Editing a minibinder against a fungal carbonic anhydrase

The target is carbonic anhydrase from Marasmiineae: MSAHQDFTKHNETYAKERHRPNLPTPPSKKLLIVTCMDSRIDNFESLGLQLGEAHIIRNAGGCAKDALRSIVISQRLLGTREIALFHHTGCGLLTFTTPQLREKIKAELPPDDPNATKALNEIEFMEFNDLEESVRDDVKFLREHPLILKETSITGWLFRVEDGKVHAL

The starting binder is: SRRPANPTPAETEEGIQHNLRYIANTFVYFYRANGGKDFEKAFEQLRQFLPIAFLIFSEEEIRAAARARLREL

Co-folded model of the target and the binder:
């Protein structure tokens, strides 16, 4: 069955019992998390964050470049000044190279589909080979980016999927 | 670090071997957590933990990398 078919029933309970309707729009900790979309990661519970306290940006790999548009909006319009950037153990971006992934996807496409091939070749998958260095590279990218506010506190982190622990770099 | 967007064949091979080493080290993590025994249990733990590796590499390649890494210990 489609997962969305249960949304309304569960939402009725949430809206009645747990929603907090009067939270201010700016995140109260002025904090922005950039992290992976991996479904094994719970940003609120694992980091002791409550609703309304932080922006959470998620993408494949927790990649800063893919988050840049959202980071700029978060800082310039909603006042965030602290960024915690997370990559994690067991990330799929540690397992493939772009040629491998392009080959795999191309084998699944209809033969002789130049529009699909062009679309595939335009994707930058941003895989990385060293977990700790990938975090350091993304932190450096943000620190050196001309649109990121100079006063921003930027820290890099590892989330260990094996045991749920975080490690500051 | 971030790999080049358009790697040479040599850079691609280096990335492949690097990733197989990471996968094998992850296998060793589970193997040691089990008391340094039961290859198949650790291998299944690896499959559950890092399933994308099994979509990219064949099971045979991953088993070979895991065995090679154990011989180095």
């Amino acid at each position: 069955m489609s997962a969305h078919q249960d949304f309304t029933k569960h939402n009725e309970t949430y809206a009645k019992e747990r929603h907090r309707p009067n939270l201010p729009t700016p995140p109260s900790k002025k904090l922005l998390i950039v992290t992976c979309m991996d479904s094994r990661i719970d940003n609120f519970e694992s980091l002791g964050l409550q609703l309304g306290e932080a922006h959470i940006i998620r993408n494949a790999g927790g990649c800063a470049k893919d988050a840049l548009r959202s980071i700029v909006i978060s800082q310039r319009l909603l006042g965030t000044r602290e960024i915690a950037l997370f990559h994690h153990t067991g990330c799929g971006l540690l397992t493939f190279t772009t040629p491998q992934l392009r080959e795999k996807i191309k084998a699944e496409l209809p033969p002789d589909d130049p529009n699909a091939t062009k679309a595939l070749n335009e994707i930058e998958f941003m895989e990385f080979n060293d977990l700790e260095e990938s975090v350091r590279d993304d932190v450096k990218f943000l620190r050196e980016h001309p649109l990121i506010l100079k006063e921003t506190s930027i820290t890099g982190w590892l989330f260990r999927v094996e045991d749920g622990k975080v490690h500051a770099l | 670090s971030r790999r080049p967007a358009n790697p040479t064949p040599a850079e691609t091979e280096e990335g492949i071997q690097h990733n197989l080493r990471y996968i094998a080290n992850t296998f060793v993590y589970f193997y040691r957590a089990n008391g340094g025994k039961d290859f198949e249990k650790a291998f299944e733990q690896l499959r559950q933990f890092l399933p994308i590796a099994f979509l990219i590499f064949s099971e045979e390649e991953i088993r070979a990398a895991a065995r090679a890494r154990l011989r180095e210990l």

All structures here are modeled, so every effect on binding is a prediction and not a measurement.

1. What happens when the starting binder takes Y29H and F49Q together? Computed binding goes down. Binder F49, in helix 2, rests against target T89, G90, V161 and E162, and its backbone hydrogen bonds to target R40. Glutamine gains a hydrogen bond to E162 but gives up the rest of that patch. In helix 1, H29 loses the tyrosine's contact with E162, and binder Y22 loses its bond to the target G90 backbone. A polar amide is plausibly a poor substitute for the ring at 49, though the two edits cannot be separated. The starting design remains the current lead.

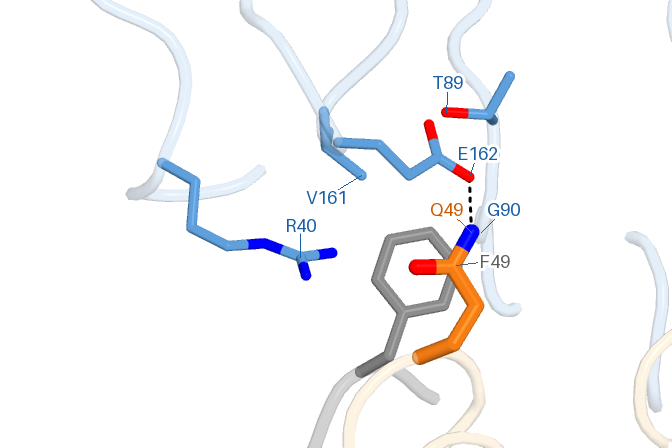
F49Q beside target R40, T89, G90, V161 and E162, with the old side chain gray, the new one orange and target residues blue. The close-ups each come from a single predicted structure, whose polar contacts are dashed; some don't hold up in repeat predictions, and the text doesn't count them.

2. How do G15N, F49M and F57M fare as a set? Computed binding is essentially unchanged, and the current lead stays. Methionine at 49 keeps the phenylalanine's contacts, suggesting that a flexible hydrophobic chain can stand in for the ring. Binder positions 15 and 57 only graze the target, before and after. Elsewhere, binder R3 gains a hydrogen bond to target N129, while binder N19 loses one to the target T95 backbone.

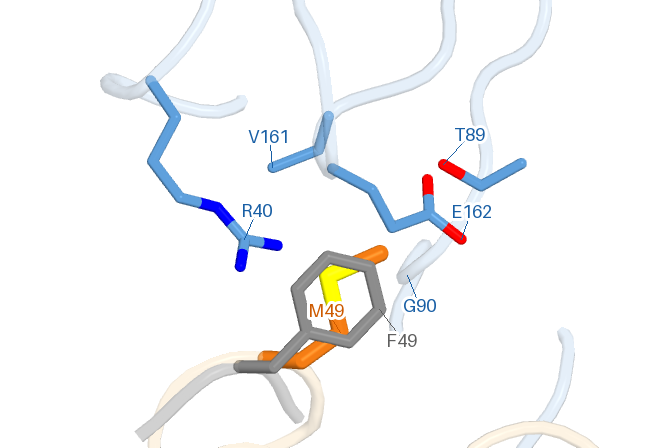
F49M with target R40, T89, G90, V161 and E162.

3. What does Y29K do by itself? The predicted effect is positive, and this design becomes the current lead. The contacts do not explain the gain: the tyrosine's contact with target E162 disappears, the lysine finds no stable partner, and binder Y22 loses its bond to target G90 in this model. Attraction between lysine and the acidic E162 is one possibility. Since the same losses occur in trial 1, suspicion there shifts toward F49Q.

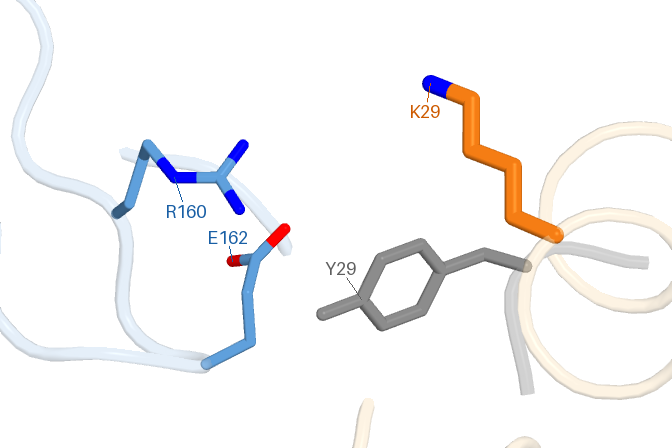
Y29K near target R160 and E162.

4. What follows from the neighboring helix 1 edits H18K and N19S? The pair is favored by the calculation, and both join Y29K in the current lead. Binder K18 still lies against target N129, although the histidine's hydrogen bond to that backbone is gone. Binder N19 bonds to the backbone of target T95 and F96; the shorter serine bonds to that of L94 instead and stays against T95. The binder's N-terminal loop also shifts, with R2 forming a salt bridge to target E124 and R3 pairing its backbone with target E127. A smaller residue at 19 may let the loop settle better, but neither edit can claim the gain alone.

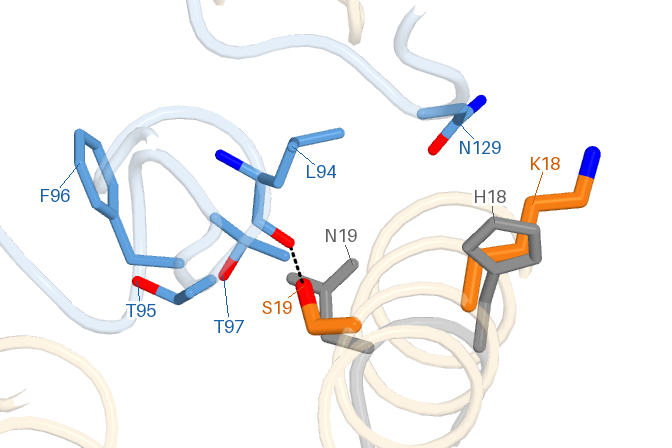
N19S and H18K with target L94, T95, F96, T97 and N129.

5. Does L55Q, in helix 3, alter the prediction? The calculation shows no real preference, so the edit is not kept. Leucine and glutamine both merely brush target K104. This position seems to lie at the rim of the interface, where a greasy side chain and a neutral polar one serve equally.

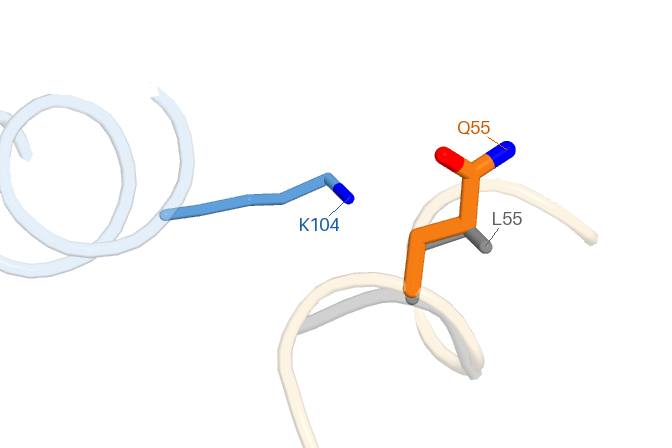
L55Q beside target K104.

6. What is the effect of A53G, also in helix 3? Computed binding holds about level, and the current lead is unchanged. The methyl group of binder A53 sits against target T95, whereas glycine hardly reaches it. That small contact appears to contribute little.

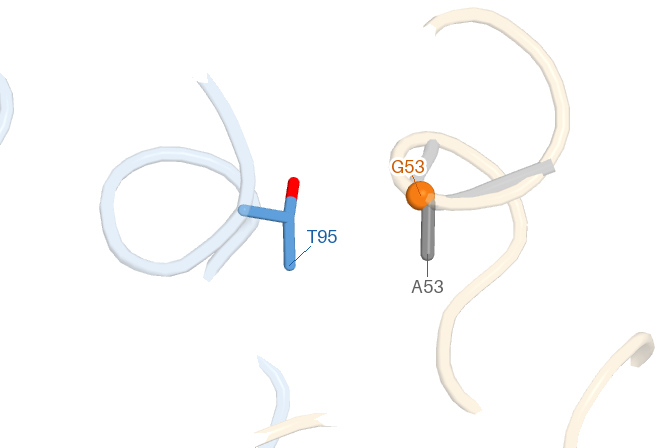
A53G beside target T95.

7. How does the combination of A5H, Y22S and F57Y compare? It is far inferior by the score and is dropped. Two edits add contacts: binder H5 reaches target E124, and binder Y57 hydrogen bonds to target Q100 and the T95 backbone. In the current lead, however, binder Y22 leans on target L94 and bonds to the G90 backbone, and serine is too short to do either well. Binder A53 also leaves T95. Losing the tyrosine at 22 is a plausible cause, though crowding from the larger residues could contribute.

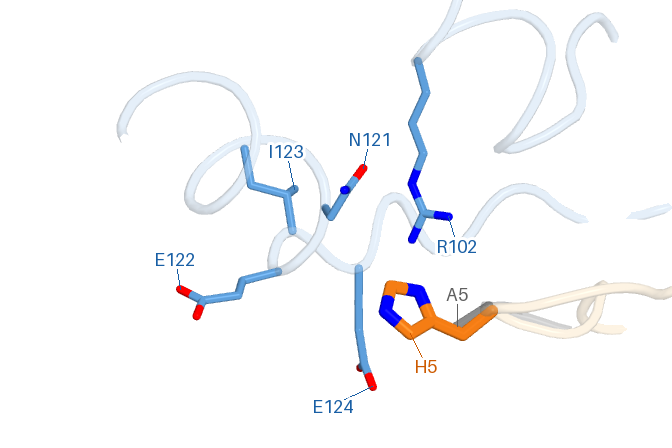
A5H with target R102, N121, E122, I123 and E124.

8. What happens with A53D? Computed binding goes down sharply, and alanine stays. Aspartate makes no lasting contact with target T95, and the disturbance spreads: binder I52 leaves target G92, and binder I16 leaves target Q100. Since glycine is tolerated here, the missing methyl contact is unlikely to be the reason. More probably, this close approach to the target has no room for a larger, charged group that needs water or a partner.

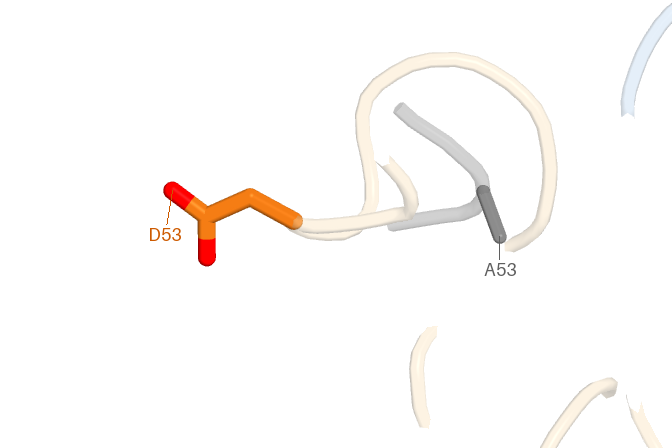
A53D, with the old binder laid onto the new pose and no target residue close enough to be drawn.

9. What does F49W do at the helix 2 contact? The predicted effect is negative, so phenylalanine is retained. Tryptophan still meets target G90, V161 and E162, but it loses T89 and the backbone hydrogen bond to R40. Binder Y22 picks up a contact with target T95, which does not compensate. The site seems to select for size as well as hydrophobicity: phenylalanine and methionine fit, while the bulkier indole may push the backbone out of position.

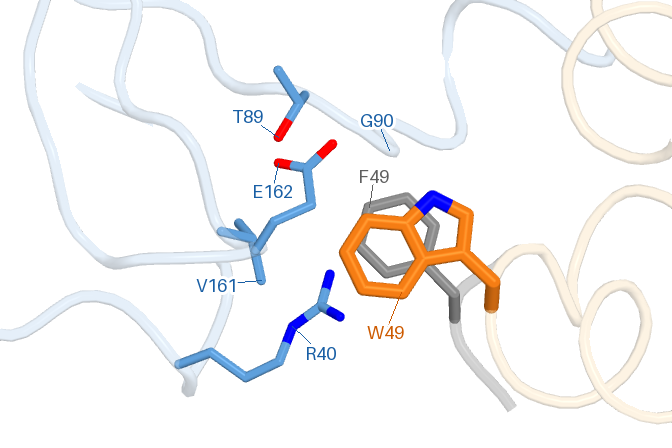
F49W with target R40, T89, G90, V161 and E162.

10. How do I16G and F49R perform together? They are strongly disfavored by the calculation, and neither is kept. Binder R49 forms a salt bridge with target E162, but it brings a positive charge close to target R40 and loses the backbone bond to that residue, along with the T89 and G90 contacts. Glycine at binder position 16 removes the isoleucine's contact with target Q100 and may loosen helix 1. Binder L50 also leaves target T95. Either edit could account for the decline.

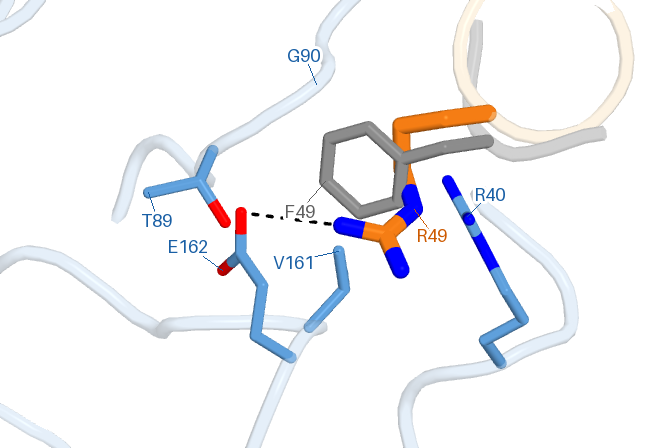
F49R with target R40, T89, G90, V161 and E162.

11. What comes of S1L, R2Y and S19H? Computed binding falls a long way, leaving the current lead in place. Binder S1 hydrogen bonds to target N129, D130 and D137, and leucine abandons that polar network. Binder Y2 trades the salt bridge to target E124 for contacts with K65, F141 and D138. Binder H19 reaches widely, bonding to target F96, F128 and N129, while binder R3 loses its bonds to the F96 and E127 backbones. Histidine may be competing with R3 for the same stretch of target, although the loss of S1 could matter as much.

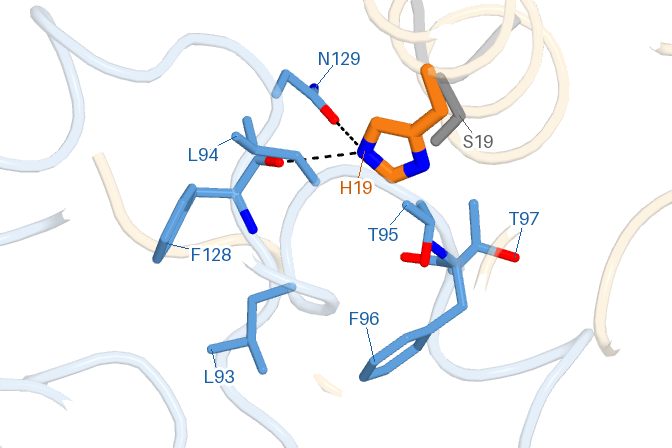
S19H with target L93, L94, T95, F96, T97, F128 and N129.

12. What is predicted for R3T, Y22R and L55E? The effect is strongly negative, and the set is discarded. The model cannot place this binder reliably, so only the old contacts offer clues. Binder R3 runs along target E127, F128 and N129 and bonds to the F96 backbone, a reach that threonine lacks. Y22R replaces the ring against target L94 with a charged chain, and L55E adds an acid at the rim. Changing both R3 and Y22 may remove too much support at once.

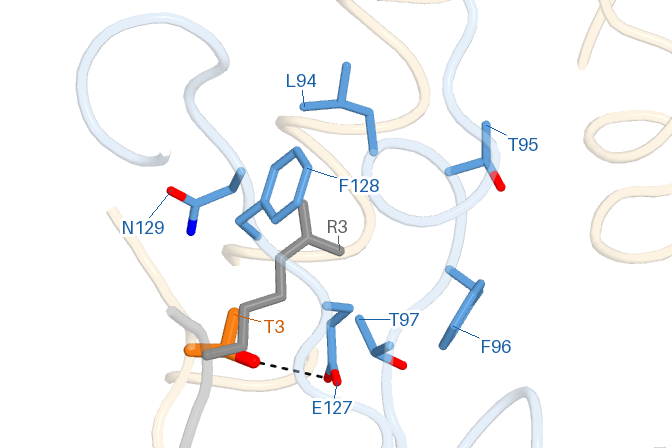
R3T with target L94, T95, F96, T97, E127, F128 and N129.

13. How does the current lead respond to P7A and S19N? The result is inferior by the score and is not carried forward. Binder P7 rests against target P99, a contact that alanine loses along with proline's stiffening of the loop. The restored N19 bonds to the backbone of target F96 in place of L94, and binder S1 loses its bonds to target N129 and D130. This fits a preference for serine at 19, but the missing proline is an equally reasonable explanation.

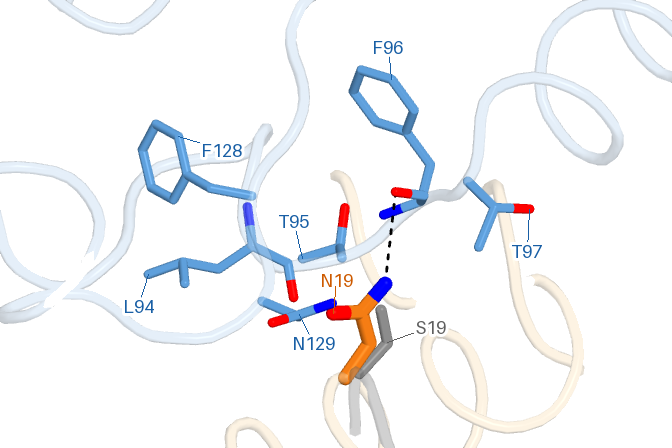
S19N with target L94, T95, F96, T97, F128 and N129.

14. What about R3I, F49E and I56F? The predicted effect is large and negative, so the current lead stands. Binder I3 still touches target E127 but makes none of the arginine's hydrogen bonds. Binder E49 forms a salt bridge with target R40, yet it sits near the like-charged E162 and loses T89 and V161. As in trial 10, a charge at 49 suits one neighbor and opposes the other. Binder F56 extends the isoleucine's contacts with target F96 and Q100 to L101 and K104, but any benefit is hidden by the combined result.

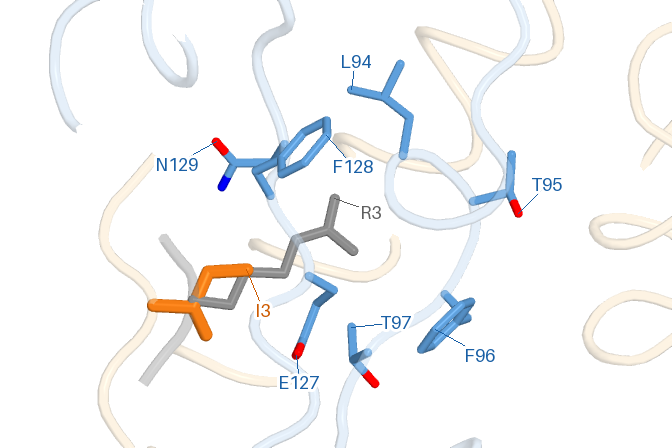
R3I with target L94, T95, F96, T97, E127, F128 and N129.

15. What do R2Y, E14Y and L55Q do together? Computed binding goes up, and all three enter the current lead. Binder R2 has a salt bridge to target E124 but lies near the positive K65. Tyrosine removes that repulsion, nestles against target C63, M126 and F128, and hydrogen bonds to D138. Binder Y14 reaches target N129, where glutamate had no stable contact, and binder Q55 now rests against target K104. Because L55Q alone makes no real difference, the tyrosines are the likelier source of the gain. R2Y also appears in trial 11, which suggests that its companions caused that decline.

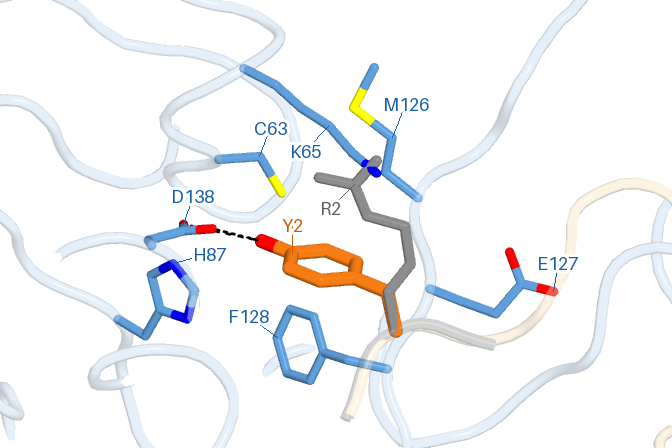
R2Y with target C63, K65, H87, M126, E127, F128 and D138.

16. How does I16W fare in helix 1? It is disfavored by the calculation, and isoleucine remains. Binder I16 sits against target Q100, whereas tryptophan only skims T97 and Q100. Binder T12 loses target P99 and binder I23 loses target T95, although binder N6 gains a bond to target R102. With losses on both sides of the edit, the large ring may be disturbing how the helix lies.

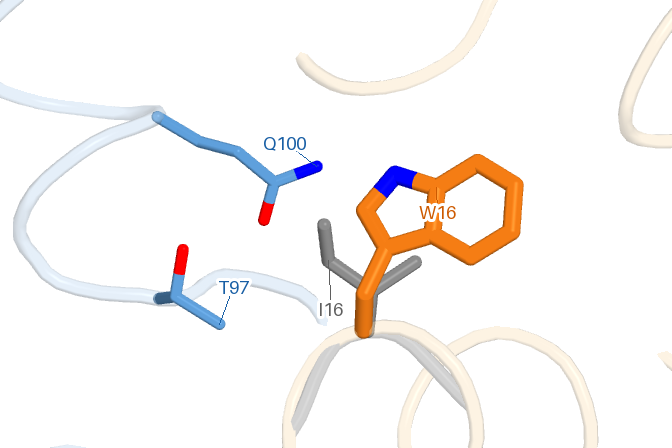
I16W beside target T97 and Q100.

17. What is the effect of S1T and G15A? Computed binding goes down, and neither edit is adopted. Threonine keeps the backbone bonds to target N129 and D137, but exchanges the serine's side-chain bonds to S134 and D137 for bonds to the N129 and D130 backbones. Alanine at 15, like glycine, scarcely meets the target. Nearby, binder Y14 leaves target N129, T12 leaves target P99, and R3 loses its bond to target F128. The added methyl groups may nudge the loop and helix, but the contacts do not show which is responsible.

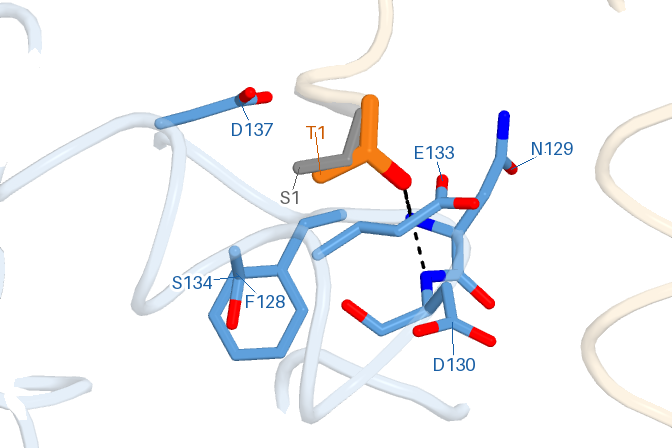
S1T with target F128, N129, D130, E133, S134 and D137.

The best design overall is that of trial 15, carrying R2Y, E14Y, H18K, N19S, Y29K and L55Q. It is far superior to the start by the score, and its interface is modeled with confidence.

Its sequence is: SYRPANPTPAETEYGIQKSLRYIANTFVKFYRANGGKDFEKAFEQLRQFLPIAFQIFSEEEIRAAARARLREL

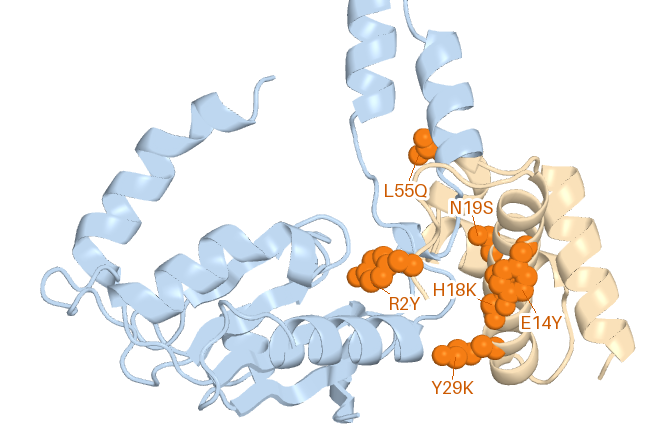
The final complex, with the target pale blue, the binder pale orange and side chains that differ from the start as orange spheres.

For this target, the predictions favor an N-terminal loop with a small polar S1 near target S134 and D137, an aromatic Y2 against target M126 and F128, and a long R3 bonding to the target backbone at F96, E127 and F128. Along helix 1 they favor Y14 and K18 beside target N129, a medium-sized I16 at target Q100, a small S19 and an aromatic Y22 at target L94. Most of these preferences come from combined edits and are correspondingly tentative. Lysine is favored over tyrosine at binder position 29, and in the final model it forms a salt bridge with target E162 despite the nearby R160.

Binder position 49 is predicted to need a hydrophobic side chain of about phenylalanine's or methionine's size, against target T89, G90 and V161. Position 53 does best kept small, beside the target contacts of binder L50, I52 and I56, while 55 accepts leucine or glutamine. The calculations argue against tryptophan at 16 or 49 and aspartate at 53. Less directly, they also discourage a polar or charged residue at 49 and the removal of S1, R3, P7 or Y22.